# Nanobody substitutions against a PqqD family protein

Target, a PqqD family protein from Gammaproteobacteria: MNHLQSIIGRATQVCYTQIAHDEIVILNPIDENFYHLNESAVDLWLSLETPKTVLELAQVLAKKYAGHAKLYQQDVIDWIDDTKQKGILITMENVNATTHA

Starting nanobody, numbered sequentially along the chain: QVQLQESGGGLVQPGGSLRLSCTASESIFRFSLMGWYRQISGKERELVARISIKGDLTDYSDSVKGRFTITRDNTKNTVYLQMNSLKRGDTAVYYCNALPPVTSNTNSIWGQGTQVTVSS

Predicted starting complex, target first:
């Protein structure tokens, strides 16, 4: 389950090769599968060089492709769910629970 | 092969109006966010407007807000850009763009462009 404030990151053991500006291939060494990303998925993947919230990912698409982040929110959620199932993204836990008194 | 077909460009005086149209195949149009970009001579292509798949959400660049309106007719697989209060700075080639879902295997698709010239 991904909420707008959930923090998303790349799985630490995957590697990728960018073979064109709009094409990335990711290897998940656990299942030994290669995953190809389309143009907009490449945008999201590259932005995840640093972890981002679901809302921030929708804003990445909104900035590049125009429109309010709301246009892209469900598409991003669907992508995150699909891509987590493949083991190449993770939801990062416990960041908010220990940072404040 | 032409997957998006723009039309409606032309010469218009400042303050005038034009309506651009872009027709796509159903397989492209039905599942894509549709949009308009423009390229002003000597500049990079810039975003003008975007519309959601259902047509219920829109957004515009600051330079066109209040003057341009994007709509889509899903029964005709056509997206429109109504351009009112045109200025000389709106002179550009306007490109239709289809942006499929992030989960799909399909990249965005571009039309060939239609020229809009605003000149007295």

All structures and substitution effects are computational predictions rather than measurements.

## Step 1: Val102→Thr

Our model suggests that Val102→Thr greatly hinders recognition relative to the reference, the best design so far. In CDR3, Val102 packs against target Ser40, Ala41, Leu44, Asp75 and Trp79, whereas the variant cannot be placed reliably. Threonine has nearly valine's shape, so its hydroxyl probably suits this partly hydrophobic pocket poorly. Valine stays.

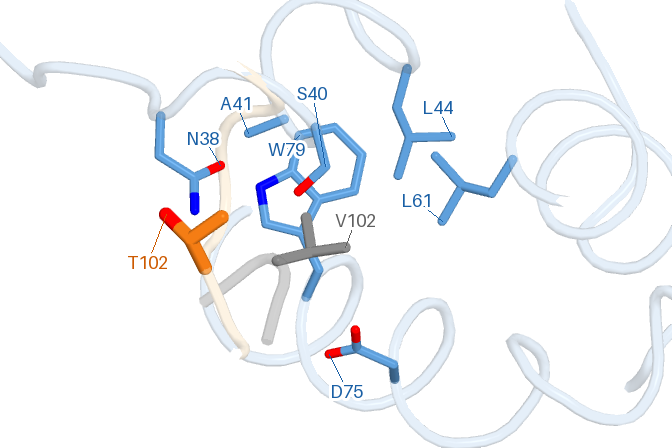
Val102→Thr overlaid on the earlier pose near target Ala41, Leu44 and Trp79, with the old side chain gray, the new orange and target residues blue. Dashes in these pictures mark polar contacts in a single prediction; the text follows the consensus of the predictions, so the two can differ.

## Step 2: Leu99→Asn and Ser104→Arg

With Leu99→Asn and Ser104→Arg, predicted affinity drops sharply. In the reference CDR3, Leu99 rests on target Tyr65 and Ser104 hydrogen-bonds to target Asn38. No dependable pose emerges for the variant, and it is dropped. Lost hydrophobic packing or arginine's bulk could be responsible.

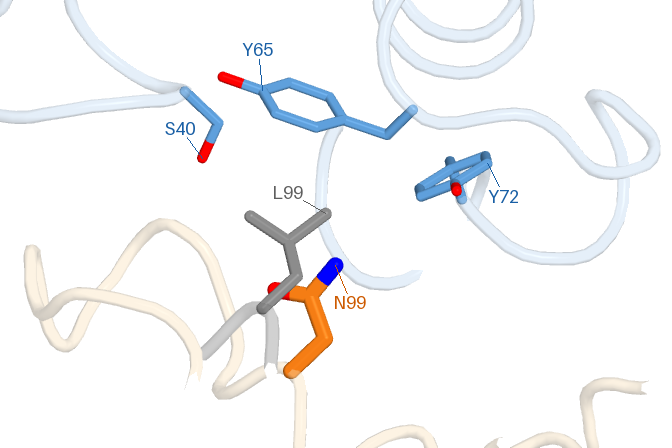
Leu99→Asn beside target Ser40, Tyr65 and Tyr72.

## Step 3: Asn107→His

Asn107→His neither helps nor hurts modelled binding appreciably. In CDR3, Asn107 hydrogen-bonds to target Asp22 and the Glu39 backbone; histidine packs against both residues and bonds to Glu39. The binder's backbone bonds to target Asn38 shift from Ser104 and Thr106 to Asn105. These exchanges appear to balance, and asparagine stays.

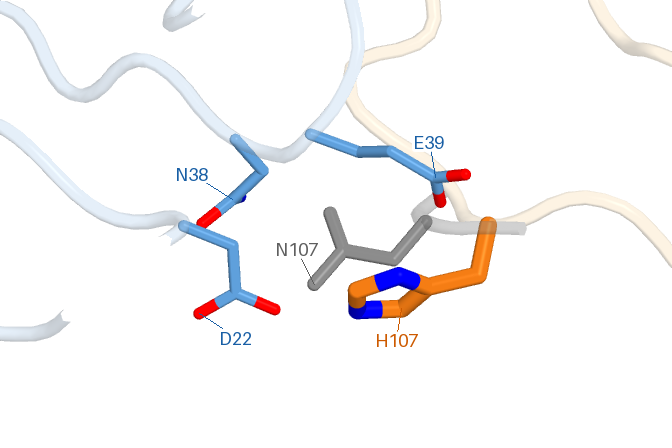
Asn107→His beside target Asp22, Asn38 and Glu39.

## Step 4: Thr103→Asn

The Thr103→Asn variant is predicted to gain considerable strength over the reference. This CDR3 residue keeps its packing on target Trp79 and now also contacts and hydrogen-bonds to Asp82, while the binder's Val102 gains a backbone bond to target Asn38. The longer amide plausibly reaches a carboxylate that threonine cannot. This variant becomes the reference.

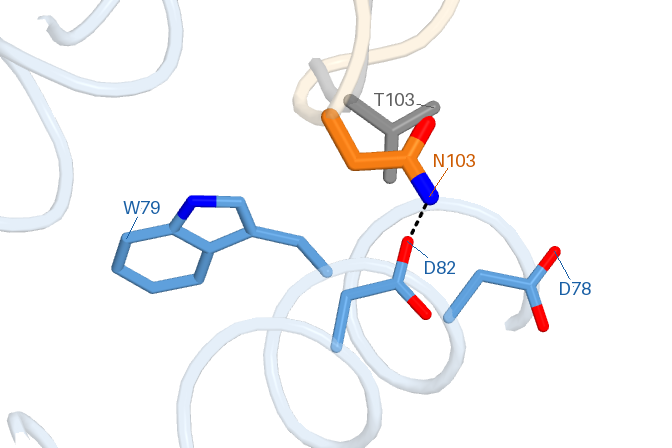
Thr103→Asn beside target Asp78, Trp79 and Asp82.

## Step 5: Asp59→Tyr

Asp59→Tyr gives a binder expected to be about as tight as the reference. In CDR2, Asp59 lies against target Gly67 and His68 and hydrogen-bonds to the His68 backbone. Tyrosine retains only the Gly67 contact, suggesting that this bond is dispensable. The substitution is not adopted here.

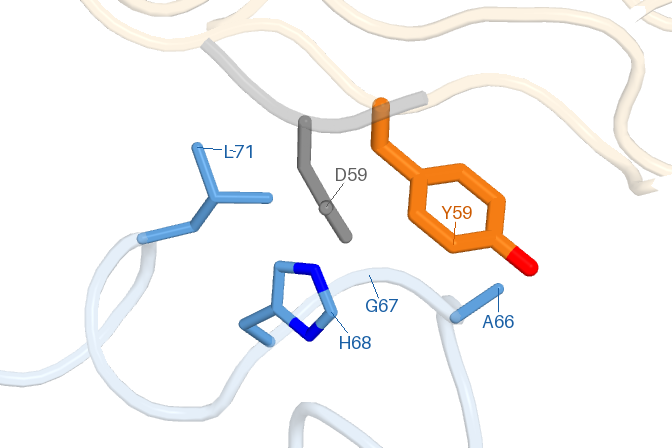
Asp59→Tyr beside target Gly67, His68 and Leu71.

## Step 6: Leu99→Phe and Thr106→Leu

Together, Leu99→Phe and Thr106→Leu are roughly neutral for predicted binding. Phenylalanine extends the packing from target Tyr65 to Ser40 and Tyr72, and Leu106 preserves threonine's backbone bond to target Asn38. The binder's Pro101 loses its own backbone bond to Asn38, perhaps offsetting the added packing. Neither substitution is kept.

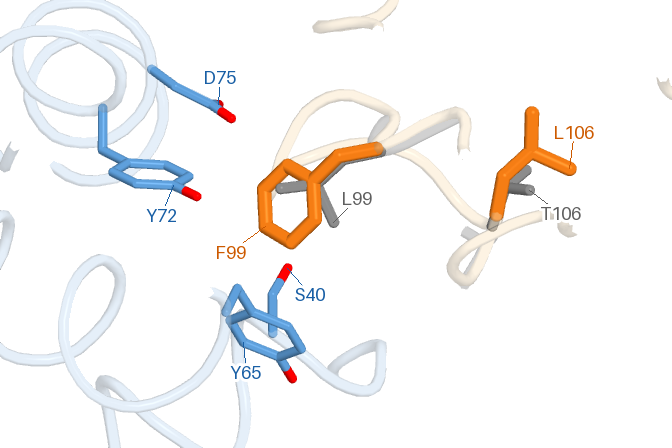
Leu99→Phe and Thr106→Leu, with target Ser40, Tyr65 and Tyr72.

## Step 7: Leu57→Ile and Thr106→Asp

Our model suggests that Leu57→Ile with Thr106→Asp hinders recognition. In CDR2, isoleucine adds target Leu71 to leucine's Lys70 contact, and Asp106 keeps the backbone bond to target Asn38. These contacts do not explain the decline, although a new carboxylate near target Glu39 might be repelled. The reference stands.

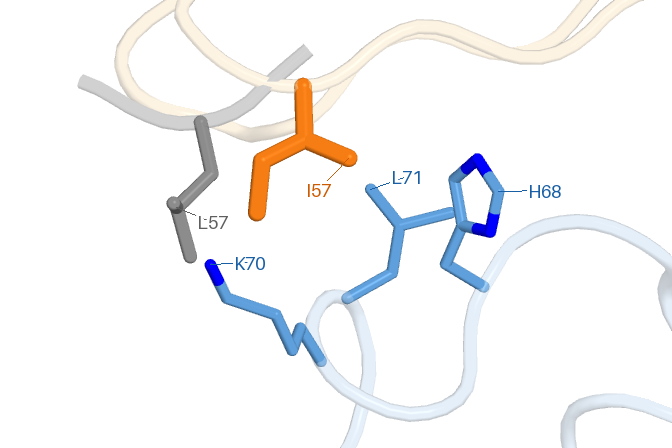
Leu57→Ile beside target His68, Lys70 and Leu71.

## Step 8: Ser52→Leu and Asp59→Glu

Ser52→Leu with Asp59→Glu sends computed affinity steeply down. CDR2 position 52 only grazes target Leu71 as either residue. Glu59 retains aspartate's contacts and adds Leu71 packing and another His68 hydrogen bond, while the binder's Arg50 gains a bond to the target Ala66 backbone. The extra contacts leave the loss unexplained, and the pair is discarded.

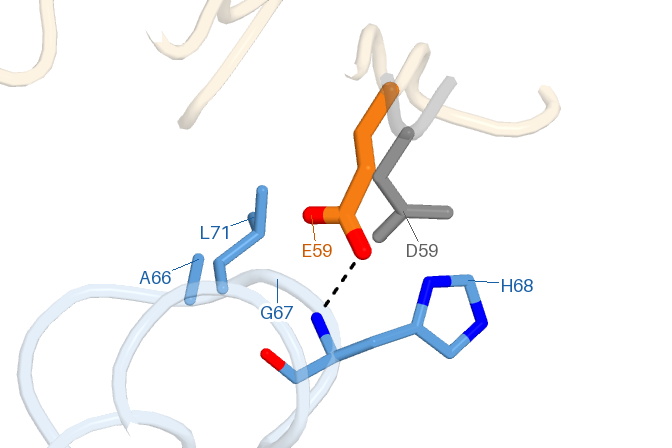
Asp59→Glu beside target Ala66, Gly67, His68 and Leu71.

## Step 9: Asp59→Gln and Asn105→Leu

The combination of Asp59→Gln and Asn105→Leu badly hurts modelled binding. The reference has Asp59 on the target's Gly67–His68 loop and CDR3 Asn105 just brushing target Asn38. The variant's placement is too uncertain to show which substitution is at fault, and both are dropped.

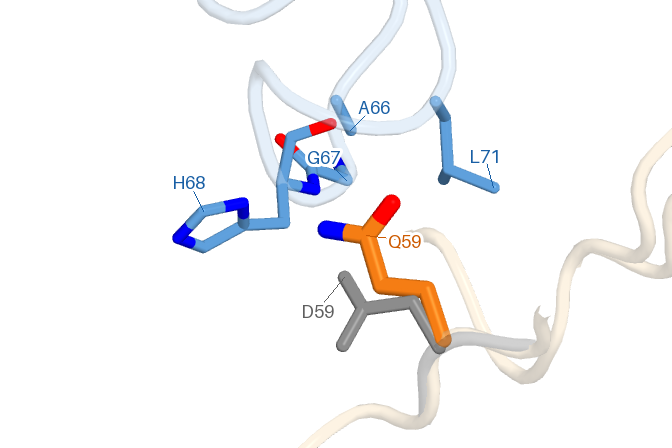
Asp59→Gln overlaid on the earlier pose near target Gly67, His68 and Leu71.

## Step 10: Val102→Asn and Asn107→Tyr

The variant carrying Val102→Asn and Asn107→Tyr loses much predicted strength against the reference. It has no reliable pose to replace valine's pocket contacts or Asn107's bond to the target Glu39 backbone. A polar residue at 102 may be costly, as in step 1, but tyrosine could also contribute. Neither is retained.

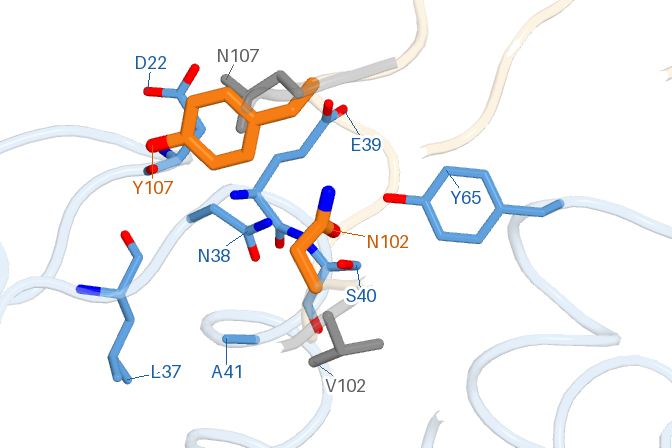
Val102→Asn and Asn107→Tyr overlaid on the earlier pose near target Asp22, Glu39 and Ala41.

## Step 11: Asp59→Asn

Asp59→Asn yields a binder predicted to be looser than the reference. Asparagine keeps the packing on target Gly67 and His68, adds Leu71, and bonds to the His68 side chain instead of its backbone. Tyrosine gives up both the charge and the backbone bond without evident cost, so neither loss alone explains this result. Aspartate stays.

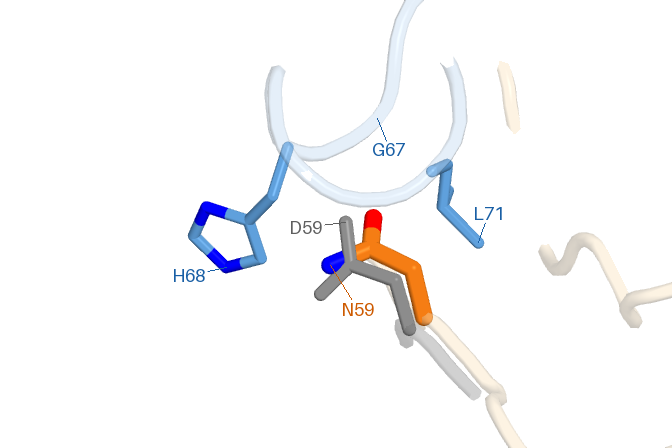
Asp59→Asn beside target Gly67, His68 and Leu71.

## Step 12: Val102→Phe and Asn107→Tyr

Val102→Phe with Asn107→Tyr is highly unfavorable for computed binding. The pocket and target Glu39 contacts again give way to an uncertain pose. Phenylalanine may be too large for the space beside target Leu44 and Trp79, although Tyr107, shared with step 10, could account for both results. The reference is unchanged.

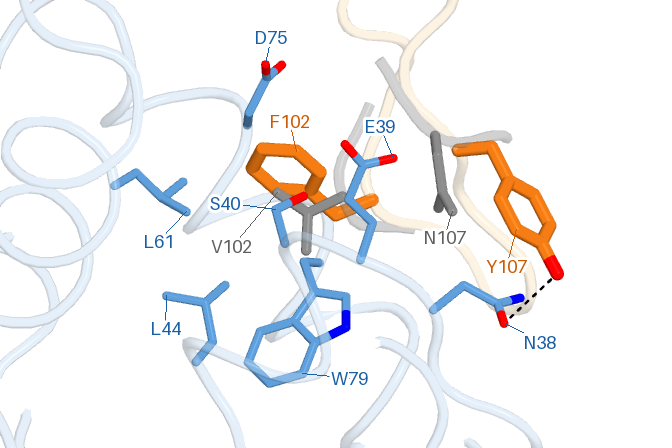
Val102→Phe and Asn107→Tyr, with target Glu39, Leu44 and Trp79.

## Step 13: Ser104→Arg and Asn107→Arg

Our model suggests that Ser104→Arg with Asn107→Arg hinders recognition. Arg107 trades the bond to the target Glu39 backbone for one to Asn38 and salt bridges to Asp22 and Glu23. Arg104, however, loses serine's Asn38 bonds and finds no stable partner, while the binder's Leu33 and Arg50 lose contacts with target Tyr72. Charge pairing apparently fails to compensate, and the pair is dropped.

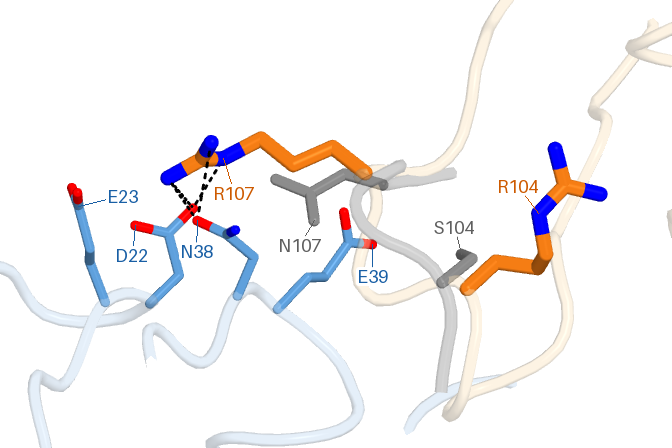
Ser104→Arg and Asn107→Arg, with target Asp22, Glu23, Asn38 and Glu39.

## Step 14: Leu57→Ile and Ser104→Leu

Predicted affinity falls markedly with Leu57→Ile and Ser104→Leu. Ile57 again adds target Leu71, but Leu104 forfeits serine's Asn38 bonds and makes no consistent contact. The binder's Pro101 also loses its Asn38 bond, and Asn103 its packing on target Asp82. CDR3 may need a small polar residue at 104, though Ile57 also appears in step 7's decline. Neither is kept.

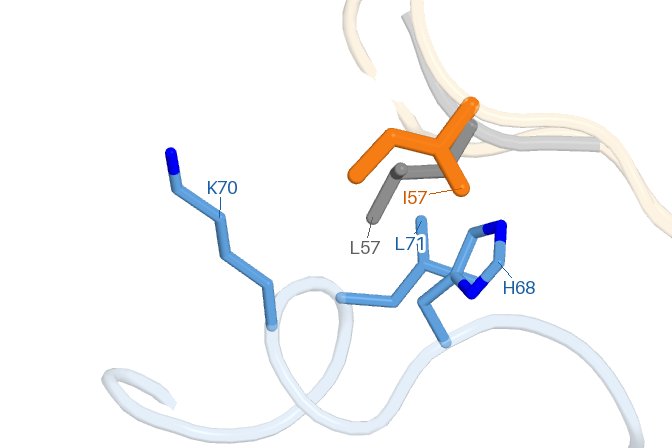
Leu57→Ile near target Lys70 and Leu71, with the old binder overlaid on the new pose.

## Step 15: Asn103→Thr and Thr106→Gly

Pairing Asn103→Thr with Thr106→Gly severely hurts modelled binding, and no trustworthy pose results. Reversing step 4 presumably removes the bond to target Asp82, while glycine may loosen the backbone through which Thr106 holds target Asn38. Both are discarded.

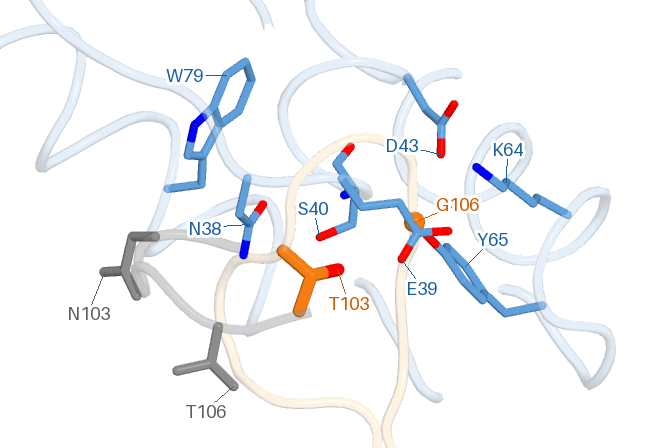
Asn103→Thr and Thr106→Gly overlaid on the earlier pose near target Asn38, Glu39 and Trp79.

## Step 16: Asp59→Tyr and Ser108→Met

The variant with Asp59→Tyr and Ser108→Met gains predicted strength over the reference. Tyr59 gives up aspartate's backbone-directed bond but packs on target Gly67, His68 and Leu71. In CDR3, Ser108 scarcely reaches target Glu39, whereas methionine lies against Tyr65. Because Tyr59 alone is neutral in step 5, methionine's nonpolar contact is the likely source of the gain, alone or together with tyrosine. Both enter the reference.

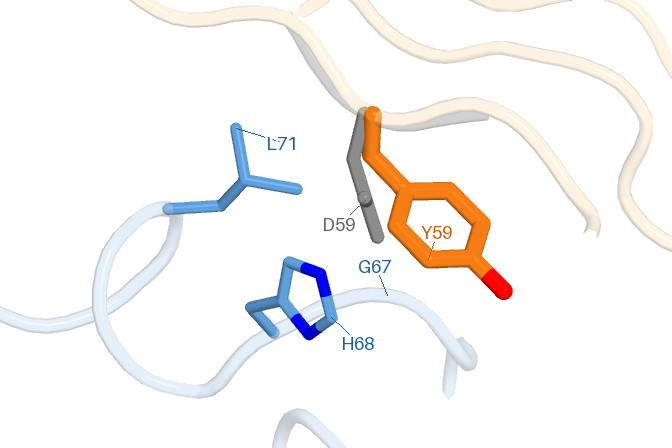
Asp59→Tyr beside target Gly67, His68 and Leu71.

## Step 17: Pro101→Asn and Val102→Ala

Pro101→Asn with Val102→Ala produces a binder expected to be tighter than the reference. Pro101 only skims target Asp75 in this reference, whereas Asn101 makes a backbone bond to Asn38. Alanine keeps just Ala41 and Trp79 of valine's pocket contacts. The binder's Asn103 gains a bond to the target Asp78 backbone, Leu33 and Leu57 gain target Leu71, and Leu99 loses target Tyr72. Removing proline's constraint and shrinking residue 102 may let CDR3 settle differently, but their effects cannot be separated. Both are retained.

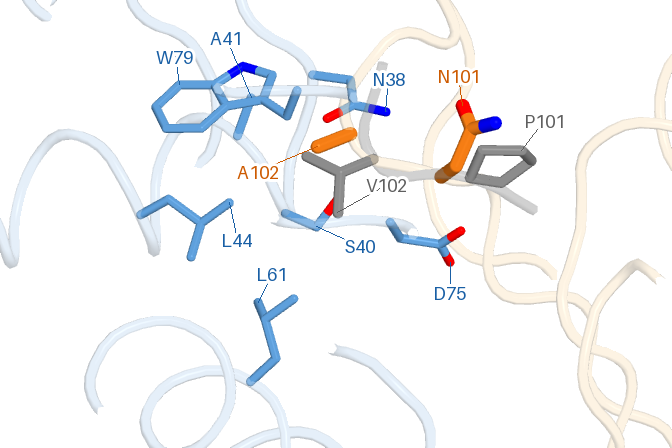
Pro101→Asn and Val102→Ala, with target Asn38, Ala41 and Trp79.

## Final design and target preferences

The best design combines Asp59→Tyr, Pro101→Asn, Val102→Ala, Thr103→Asn and Ser108→Met. Its interface is modelled with confidence, and its predicted binding is far better than at the start.

Final sequence: QVQLQESGGGLVQPGGSLRLSCTASESIFRFSLMGWYRQISGKERELVARISIKGDLTYYSDSVKGRFTITRDNTKNTVYLQMNSLKRGDTAVYYCNALPNANSNTNMIWGQGTQVTVSS

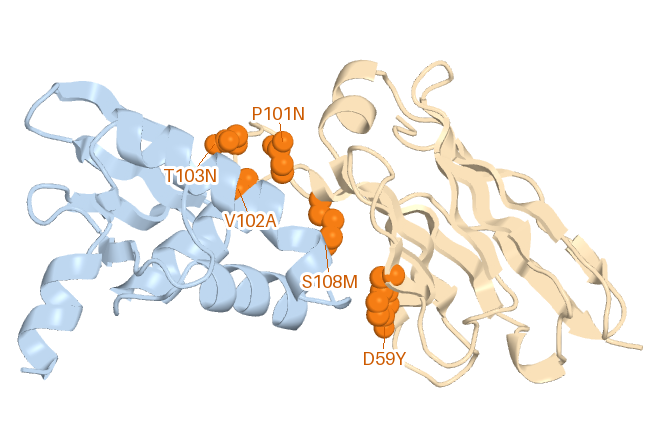
The final complex, with the target pale blue, the binder pale orange and side chains that differ from the start as orange spheres.

The predictions favor a CDR3 with a small nonpolar residue at 102 against target Ala41 and Trp79: valine, or alanine alongside Asn101. They favor asparagine at 103, beside target Trp79 and Asp82, the clearest gain from a single substitution. Target Asn38 and Glu39 are held largely through the binder's backbone at 101, 104, 106 and 108, with serine preferred at 104 and asparagine or histidine accepted at 107.

Around target Tyr65, the predictions favor hydrophobic Leu99 and Met108, supported by bonds from the binder's Tyr37 and Arg50 to the Tyr65 backbone. The binder's Leu33, Leu47, Arg50, Leu57 and Tyr59 cover the adjoining target stretch from Ala66 to Tyr72.

The predictions argue against threonine at 102 and asparagine at 59. Less certainly, because these appear only in pairs, they disfavor asparagine or phenylalanine at 102, bulky residues at 104, tyrosine at 107, isoleucine at 57, and aspartate or glycine at 106. Extra hydrogen bonds or salt bridges do not by themselves ensure better predicted binding.